# Fitting a helical minibinder to a phosphatase surface

A surface that mixes hydrocarbon with charge poses a double problem: a partner must cover the nonpolar side chains without stranding the charged ones away from water or a countercharge. The site studied here, on a tyrosine-protein phosphatase domain-containing protein from Cryptophyceae, was of this kind. It was mostly helical, with valines, leucines and aromatic rings lying among arginines.

The target sequence, possibly a single domain of the protein: MAAKVVPPFRFAIVEVGVYRGAYPTLKNFAFLKSLHLKTMISLIPETPTNDLEDFCAMEGIQHIHHMVEKRKDDLTITVKDVVSILSTIVRSSQLPIYVHCLDGSEVTGLVFACLRRLQAWHYECIVNEFCRYARSGEISSAGV

The starting minibinder, 81 residues long: DDDDDDDLSLKGLDRRLESLLKYLSDAAETASPSEAKDFAEDIEALIDVIEDRENSNDKSLKKFLKELYKIVKKVKKKMKQ

All structures and binding outcomes described here were predicted by computation, and none was measured. Each variant was made from the best design so far, called the working design, and compared with it.

## Around target R117 and L118

The first variant was D5K/L17I. Binder D5, in the N-terminal loop, had no lasting contact with the target, while L17 in helix 1 lay against target R117 and L118. The prediction was essentially unchanged, and the starting design was kept. K5 also found no steady partner, and I17 met the same two residues, suggesting that either aliphatic shape could serve. Elsewhere, binder E41 lost a backbone hydrogen bond to target R91, and binder L61 lost touch with target L118.

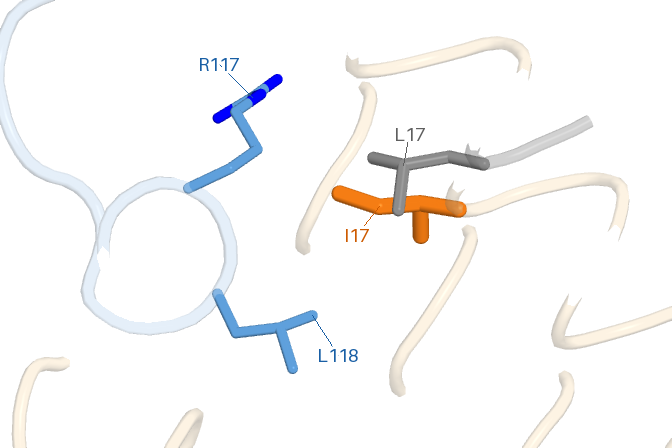
L17I is shown beside target R117 and L118, with the old side chain gray, the new one orange and target residues blue. Here and below, any dashes link polar atoms that lie close in one sampled model; the text goes by what most predictions agree on, which may be fewer bonds.

L17K/R53A altered the same leucine along with binder R53, which rested on target Q119 from helix 2. This variant was a far poorer predicted binder and could not be placed reliably on the target. A lysine facing target R117 and L118 may have brought both charge repulsion and a cost of burial, although the loss of R53 could also have contributed.

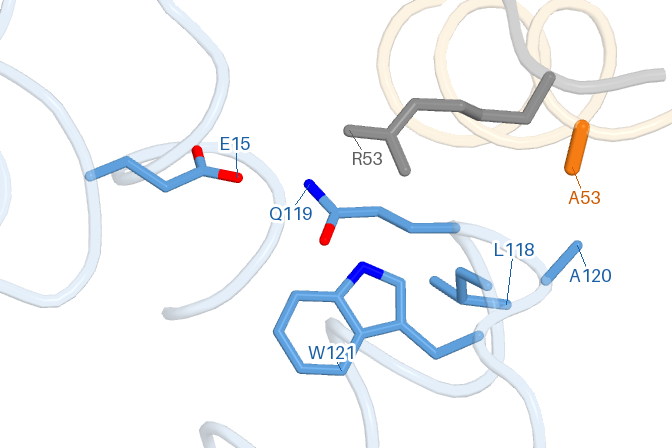
R53A is shown near target E15, Q119 and W121, with the variant laid onto the earlier design's pose.

Binder D58, in the loop before helix 3, formed a salt bridge with target R117. The single change D58T was expected to hurt, and it left the binding arrangement uncertain. Threonine can form hydrogen bonds but carries no charge, so the missing ion pair was the likely cause.

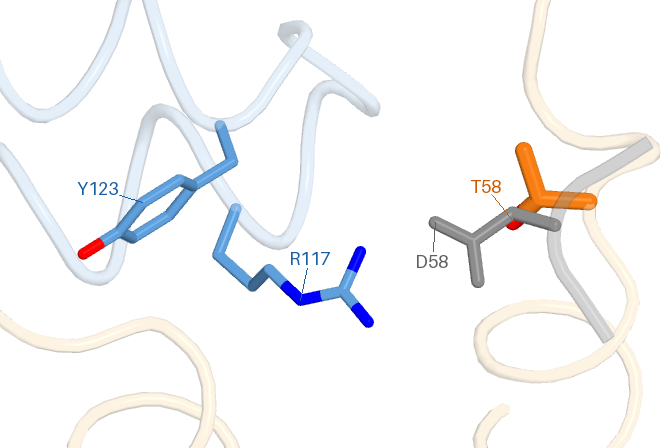
D58T is shown with target R117 and Y123.

D6N/D58E lengthened that bridging acid and neutralized binder D6, a loop residue without a steady partner. The pair came out far behind in the prediction, with no dependable model of the complex. If the glutamate was responsible, the bridge to target R117 required a particular reach as well as a negative charge.

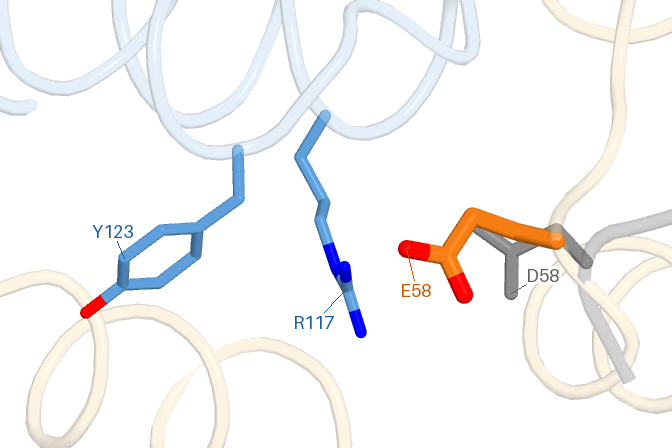
D58E is shown with target R117 and Y123.

## The binder's N-terminal loop

D6N was then made alone, replacing the unengaged aspartate while leaving D58 in place. It was a better predicted binder and became the working design. N6 only grazed target D74, so the benefit may have come from reducing repulsion between the binder's very acidic tail and that carboxylate. The result also pointed to D58E as the harmful change in the preceding pair.

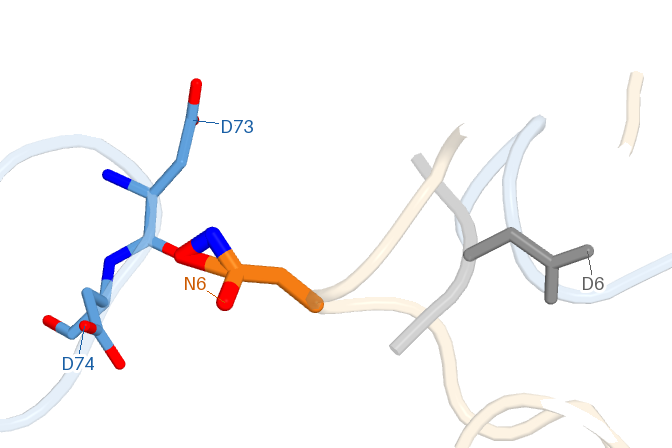
D6N is shown near target D73 and D74, with the old binder laid onto the new pose.

## Target V79 to R91 and the flanking contacts

L20A/D42S shortened two binder side chains. L20 in helix 1 had touched target V79 and V82. D42 in helix 2 had leaned on target S87, hydrogen-bonded to it and paired with target R91. The variant came out ahead in the prediction, and both changes were carried forward.

A20 made only glancing contact with target V79 and V83, while S42 hydrogen-bonded to target R91. Binder D38 gained a salt bridge to that arginine, binder S19 met target V79, and binder L8 formed a backbone hydrogen bond with target Y123. Binder E41 lost its backbone bond to target R91, and binder R53 lost both a bridge to target E15 and an unfavorable closeness to target R116. Smaller side chains may have let the helices settle differently, but neither change could be credited alone.

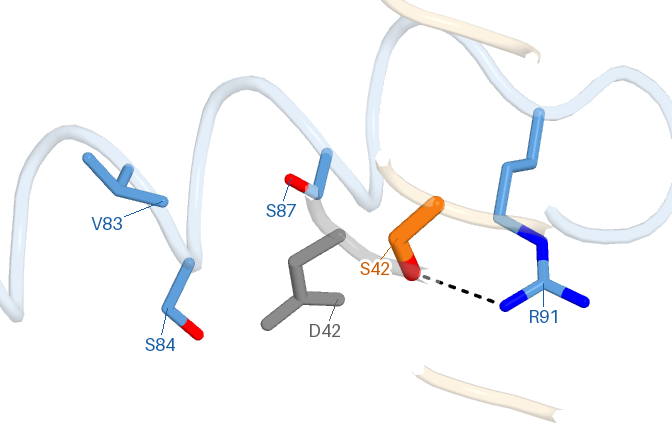
D42S is shown with target V83, S84, S87 and R91.

In L46I/D58K, the binder's helix 2 leucine had contacted target L86 and V90, and its loop aspartate had bridged to target R117. The variant was expected to be a much weaker binder, and its position on the target was unresolved. Placing a positive charge opposite arginine was a plausible cause, consistent with the other replacements of D58, though the effect of I46 was not isolated.

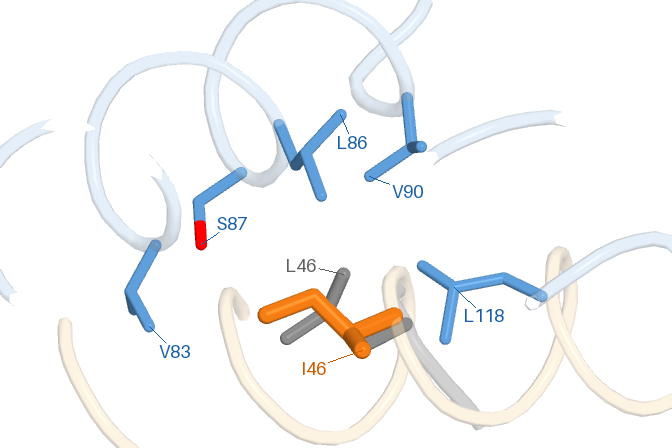
L46I is shown near target L86, V90 and L118, with the variant laid onto the earlier design's pose.

S42Y/V49W put aromatic rings into helix 2, where S42 had hydrogen-bonded to target R91 and V49 had sat against target V90 and L118. Predicted binding fell far behind that of the working design. No trustworthy arrangement emerged, perhaps because one or both rings were too bulky for this face of the helix.

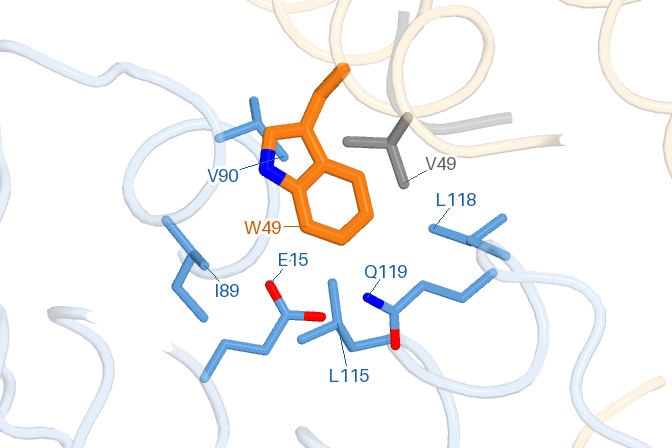
V49W is shown among target V90, L115, L118 and Q119.

L10M/D38N changed a helix 1 leucine that touched target R117 and the helix 2 aspartate paired with target R91. The result was a much poorer predicted binder. The binder shifted on the target: M10 contacted target R117 and Y123, N38 scarcely reached target R91, and binder L8 lost its backbone bond to target Y123. Loss of the salt bridge was a likely contributor, though methionine may also have driven the movement.

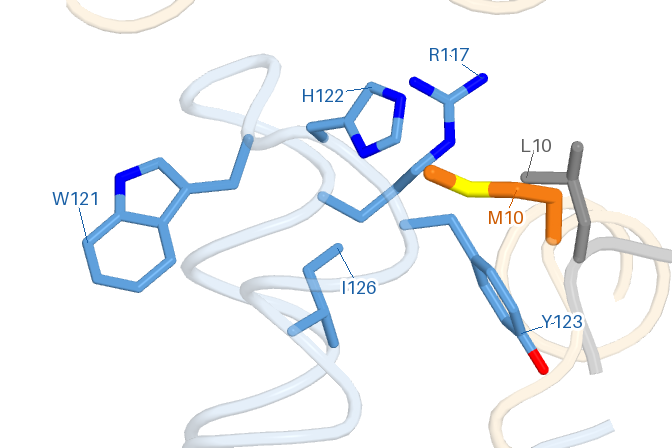
L10M is shown with target R117, Y123 and I126.

D38L, made alone, exchanged the same partner of target R91 for a hydrocarbon side chain. It was expected to hurt greatly, and the complex could no longer be modelled with confidence. Together with the asparagine variant, this suggested that the working design relied on a carboxylate at position 38.

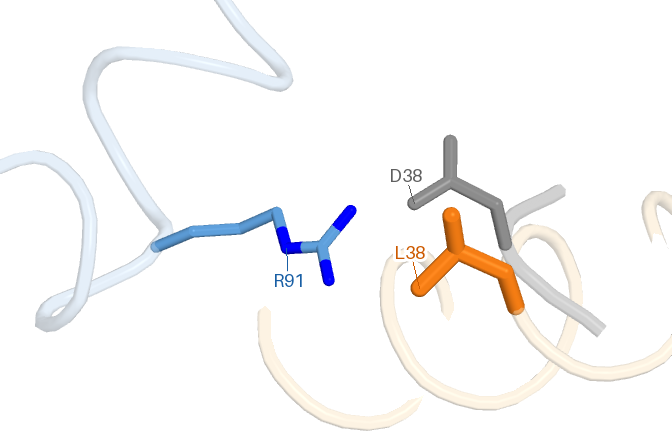
D38L is shown beside target R91, with the variant laid onto the earlier design's pose.

Next came L8M/S42A. Binder L8 had rested on target F130 while making its backbone bond to target Y123, and binder S42 had hydrogen-bonded to target R91. The variant finished far behind in the prediction and had no well-defined placement. Alanine lacks serine's hydroxyl, and methionine is more flexible than leucine, so either change could have loosened the fit.

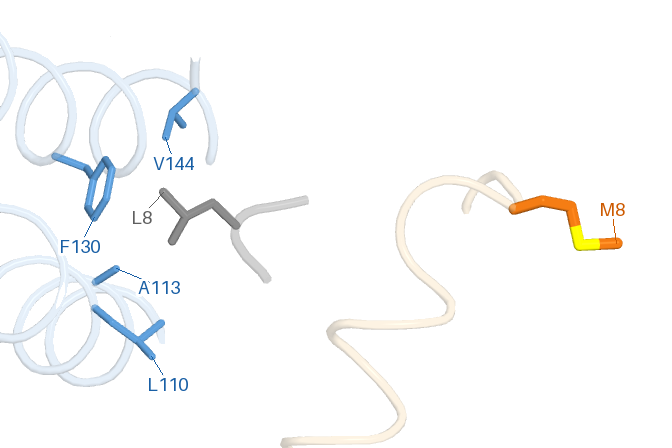
L8M is shown near target L110, A113 and F130, with the variant laid onto the earlier design's pose.

S9G/V49I altered a binder loop serine that brushed target Y123 and the valine facing target V90 and L118. A much weaker binder was expected, with no reliable bound geometry. Glycine may have made the loop too mobile, or isoleucine may have crowded position 49, as tryptophan might have earlier.

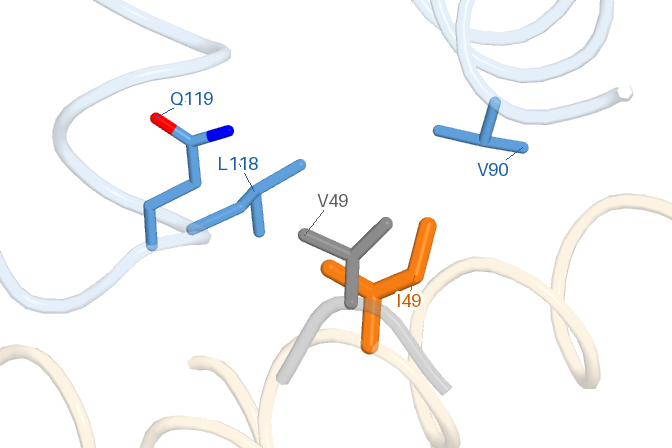
V49I is shown with target V90, L118 and Q119.

Binder E41, in helix 2, formed a salt bridge with target R91 in this working design. E41I came out far behind in the prediction, and the binder's placement was uncertain. In this sequence background, the acid may have helped hold helix 2 against the arginine.

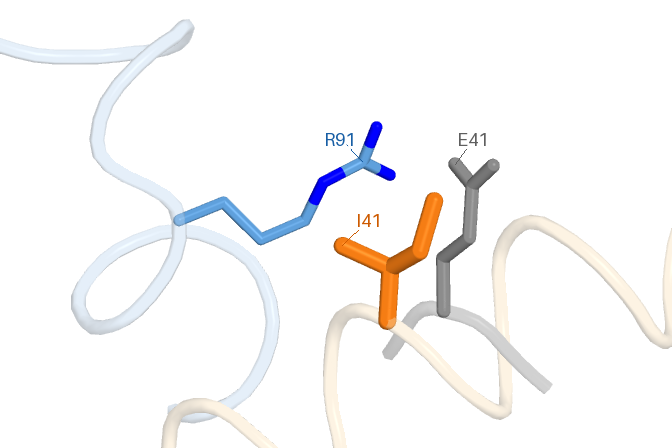
E41I is shown beside target R91.

S9N/L61I combined a change at the serine skirting target Y123 with one in helix 3, where binder L61 lay on target L118 and A120. This was a far poorer predicted binder. Without a credible complex, contacts could not explain the result. Isoleucine's branching close to the backbone might have disturbed the fit, but asparagine could equally have been responsible.

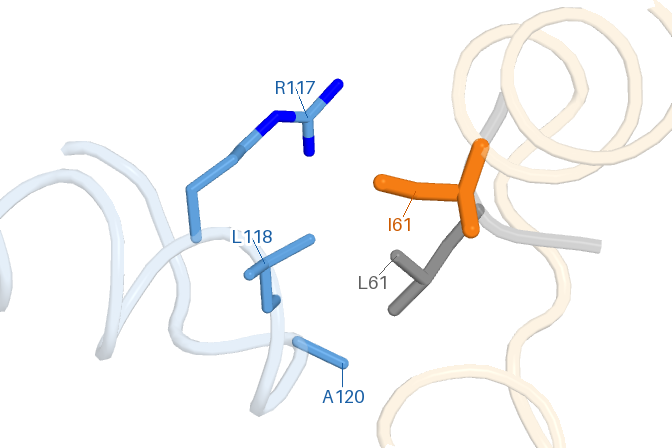
L61I is shown with target R117, L118 and A120.

## Helix 1 and the target's nonpolar face

R16F/S19E changed two helix 1 residues: R16 had lain against target L110, and S19 against target V79. The variant was expected to be a stronger binder and became the working design. F16 nestled among target V82, V83, L86 and C114, while E19 kept the contact with target V79 and binder Y23 lost its own. An aromatic ring probably suited this nonpolar cluster better than a charged arginine did, although the glutamate's share of the gain was unknown.

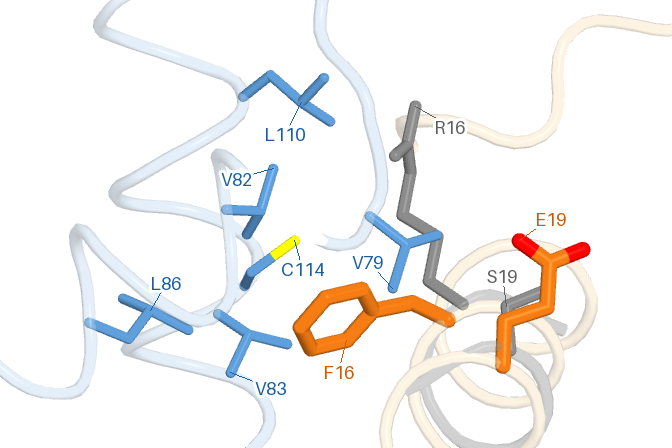
R16F and S19E are shown with target V79, V82, V83, L86, L110 and C114.

## Helix 3 and the edges of the interface

D7N/F64M replaced a binder loop aspartate that had no regular contact and a helix 3 phenylalanine that touched target L118. It came out about level in the prediction and was not adopted. N7 remained unengaged and M64 still met target L118, suggesting that this contact did not require a ring.

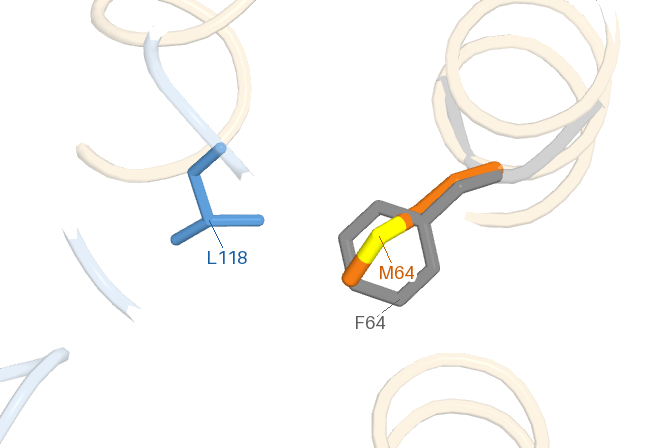
F64M is shown beside target L118.

E35Q neutralized a helix 2 glutamate with no persistent target partner. It was expected neither to help nor to hurt appreciably, so the working design stood. Q35 also made no steady contact, as would be expected of a position outside the interface.

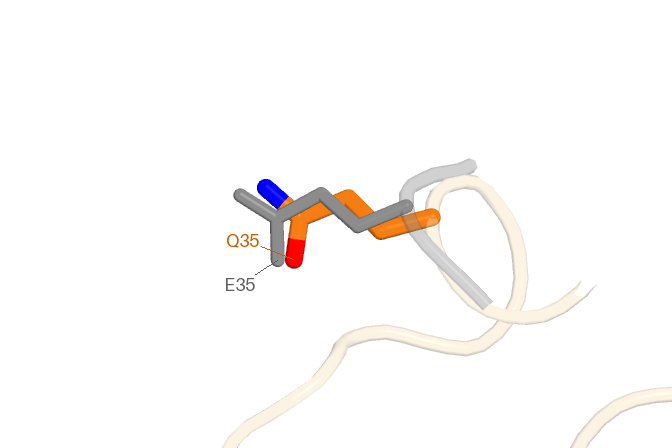
E35Q is shown with no target residue close enough to be drawn.

L10Q/E41I changed the helix 1 leucine, now resting on target Y123, and the helix 2 glutamate bridged to target R91. The pair came out ahead in the prediction and was kept. Q10 stayed against target Y123, and I41 lay against target R91, possibly along its hydrocarbon stem. Binder L8 gained contact with target L110, while binder L46 lost contact with target L86.

E41I alone had been strongly disfavored, so its effect apparently depended on Q10, on the intervening R16F/S19E, or on both. Firmer anchoring of helix 1 might have made that salt bridge dispensable, but the contacts did not settle the matter.

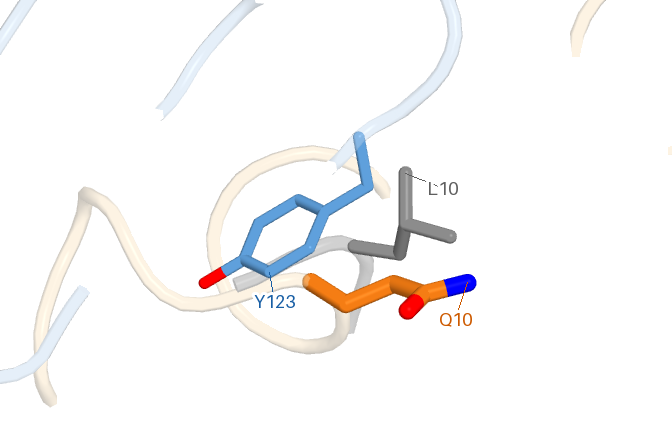
L10Q is shown beside target Y123.

## The interface as a whole

The best design carried D6N/L10Q/R16F/S19E/L20A/E41I/D42S. It was a far better predicted binder than the starting design, and its interface was modelled with confidence.

Its sequence: DDDDDNDLSQKGLDRFLEEALKYLSDAAETASPSEAKDFAISIEALIDVIEDRENSNDKSLKKFLKELYKIVKKVKKKMKQ

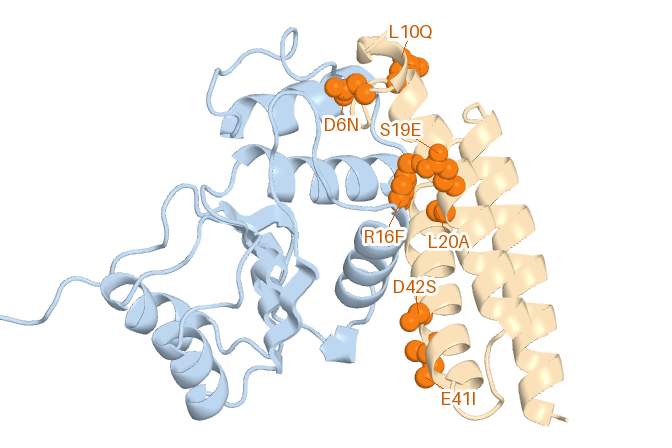
The whole final complex is shown with the target pale blue, the binder pale orange and the side chains that differ from the start as orange spheres.

The predictions favored a nonpolar core of closely fitted side chains. Binder F16 covered target V79, V82, V83, L86 and C114, with a small alanine one turn away at position 20. Binder L8 met target L110 and F130, binder L46 and V49 met target V90, and binder I50, L61 and F64 gathered around target L118. Positions 17 and 64 each tolerated another hydrophobic residue.

They also favored specific polar partners for the target's arginines. Target R117 paired with binder D14 and D58, and every variant that replaced D58 fell behind, even with glutamate. Target R91 was best served by aspartate at binder position 38 and a small hydrogen-bonding serine at 42, with isoleucine at 41 favored only in the later context. A neutral amide was preferred to an acid at position 6.

The changes to avoid, on these predictions, were removing the aspartate at 38 or 58 and, less certainly because they came in pairs, putting lysine at 17, enlarging 49, placing tyrosine or alanine at 42, or reshaping the leucines at 8, 46 and 61.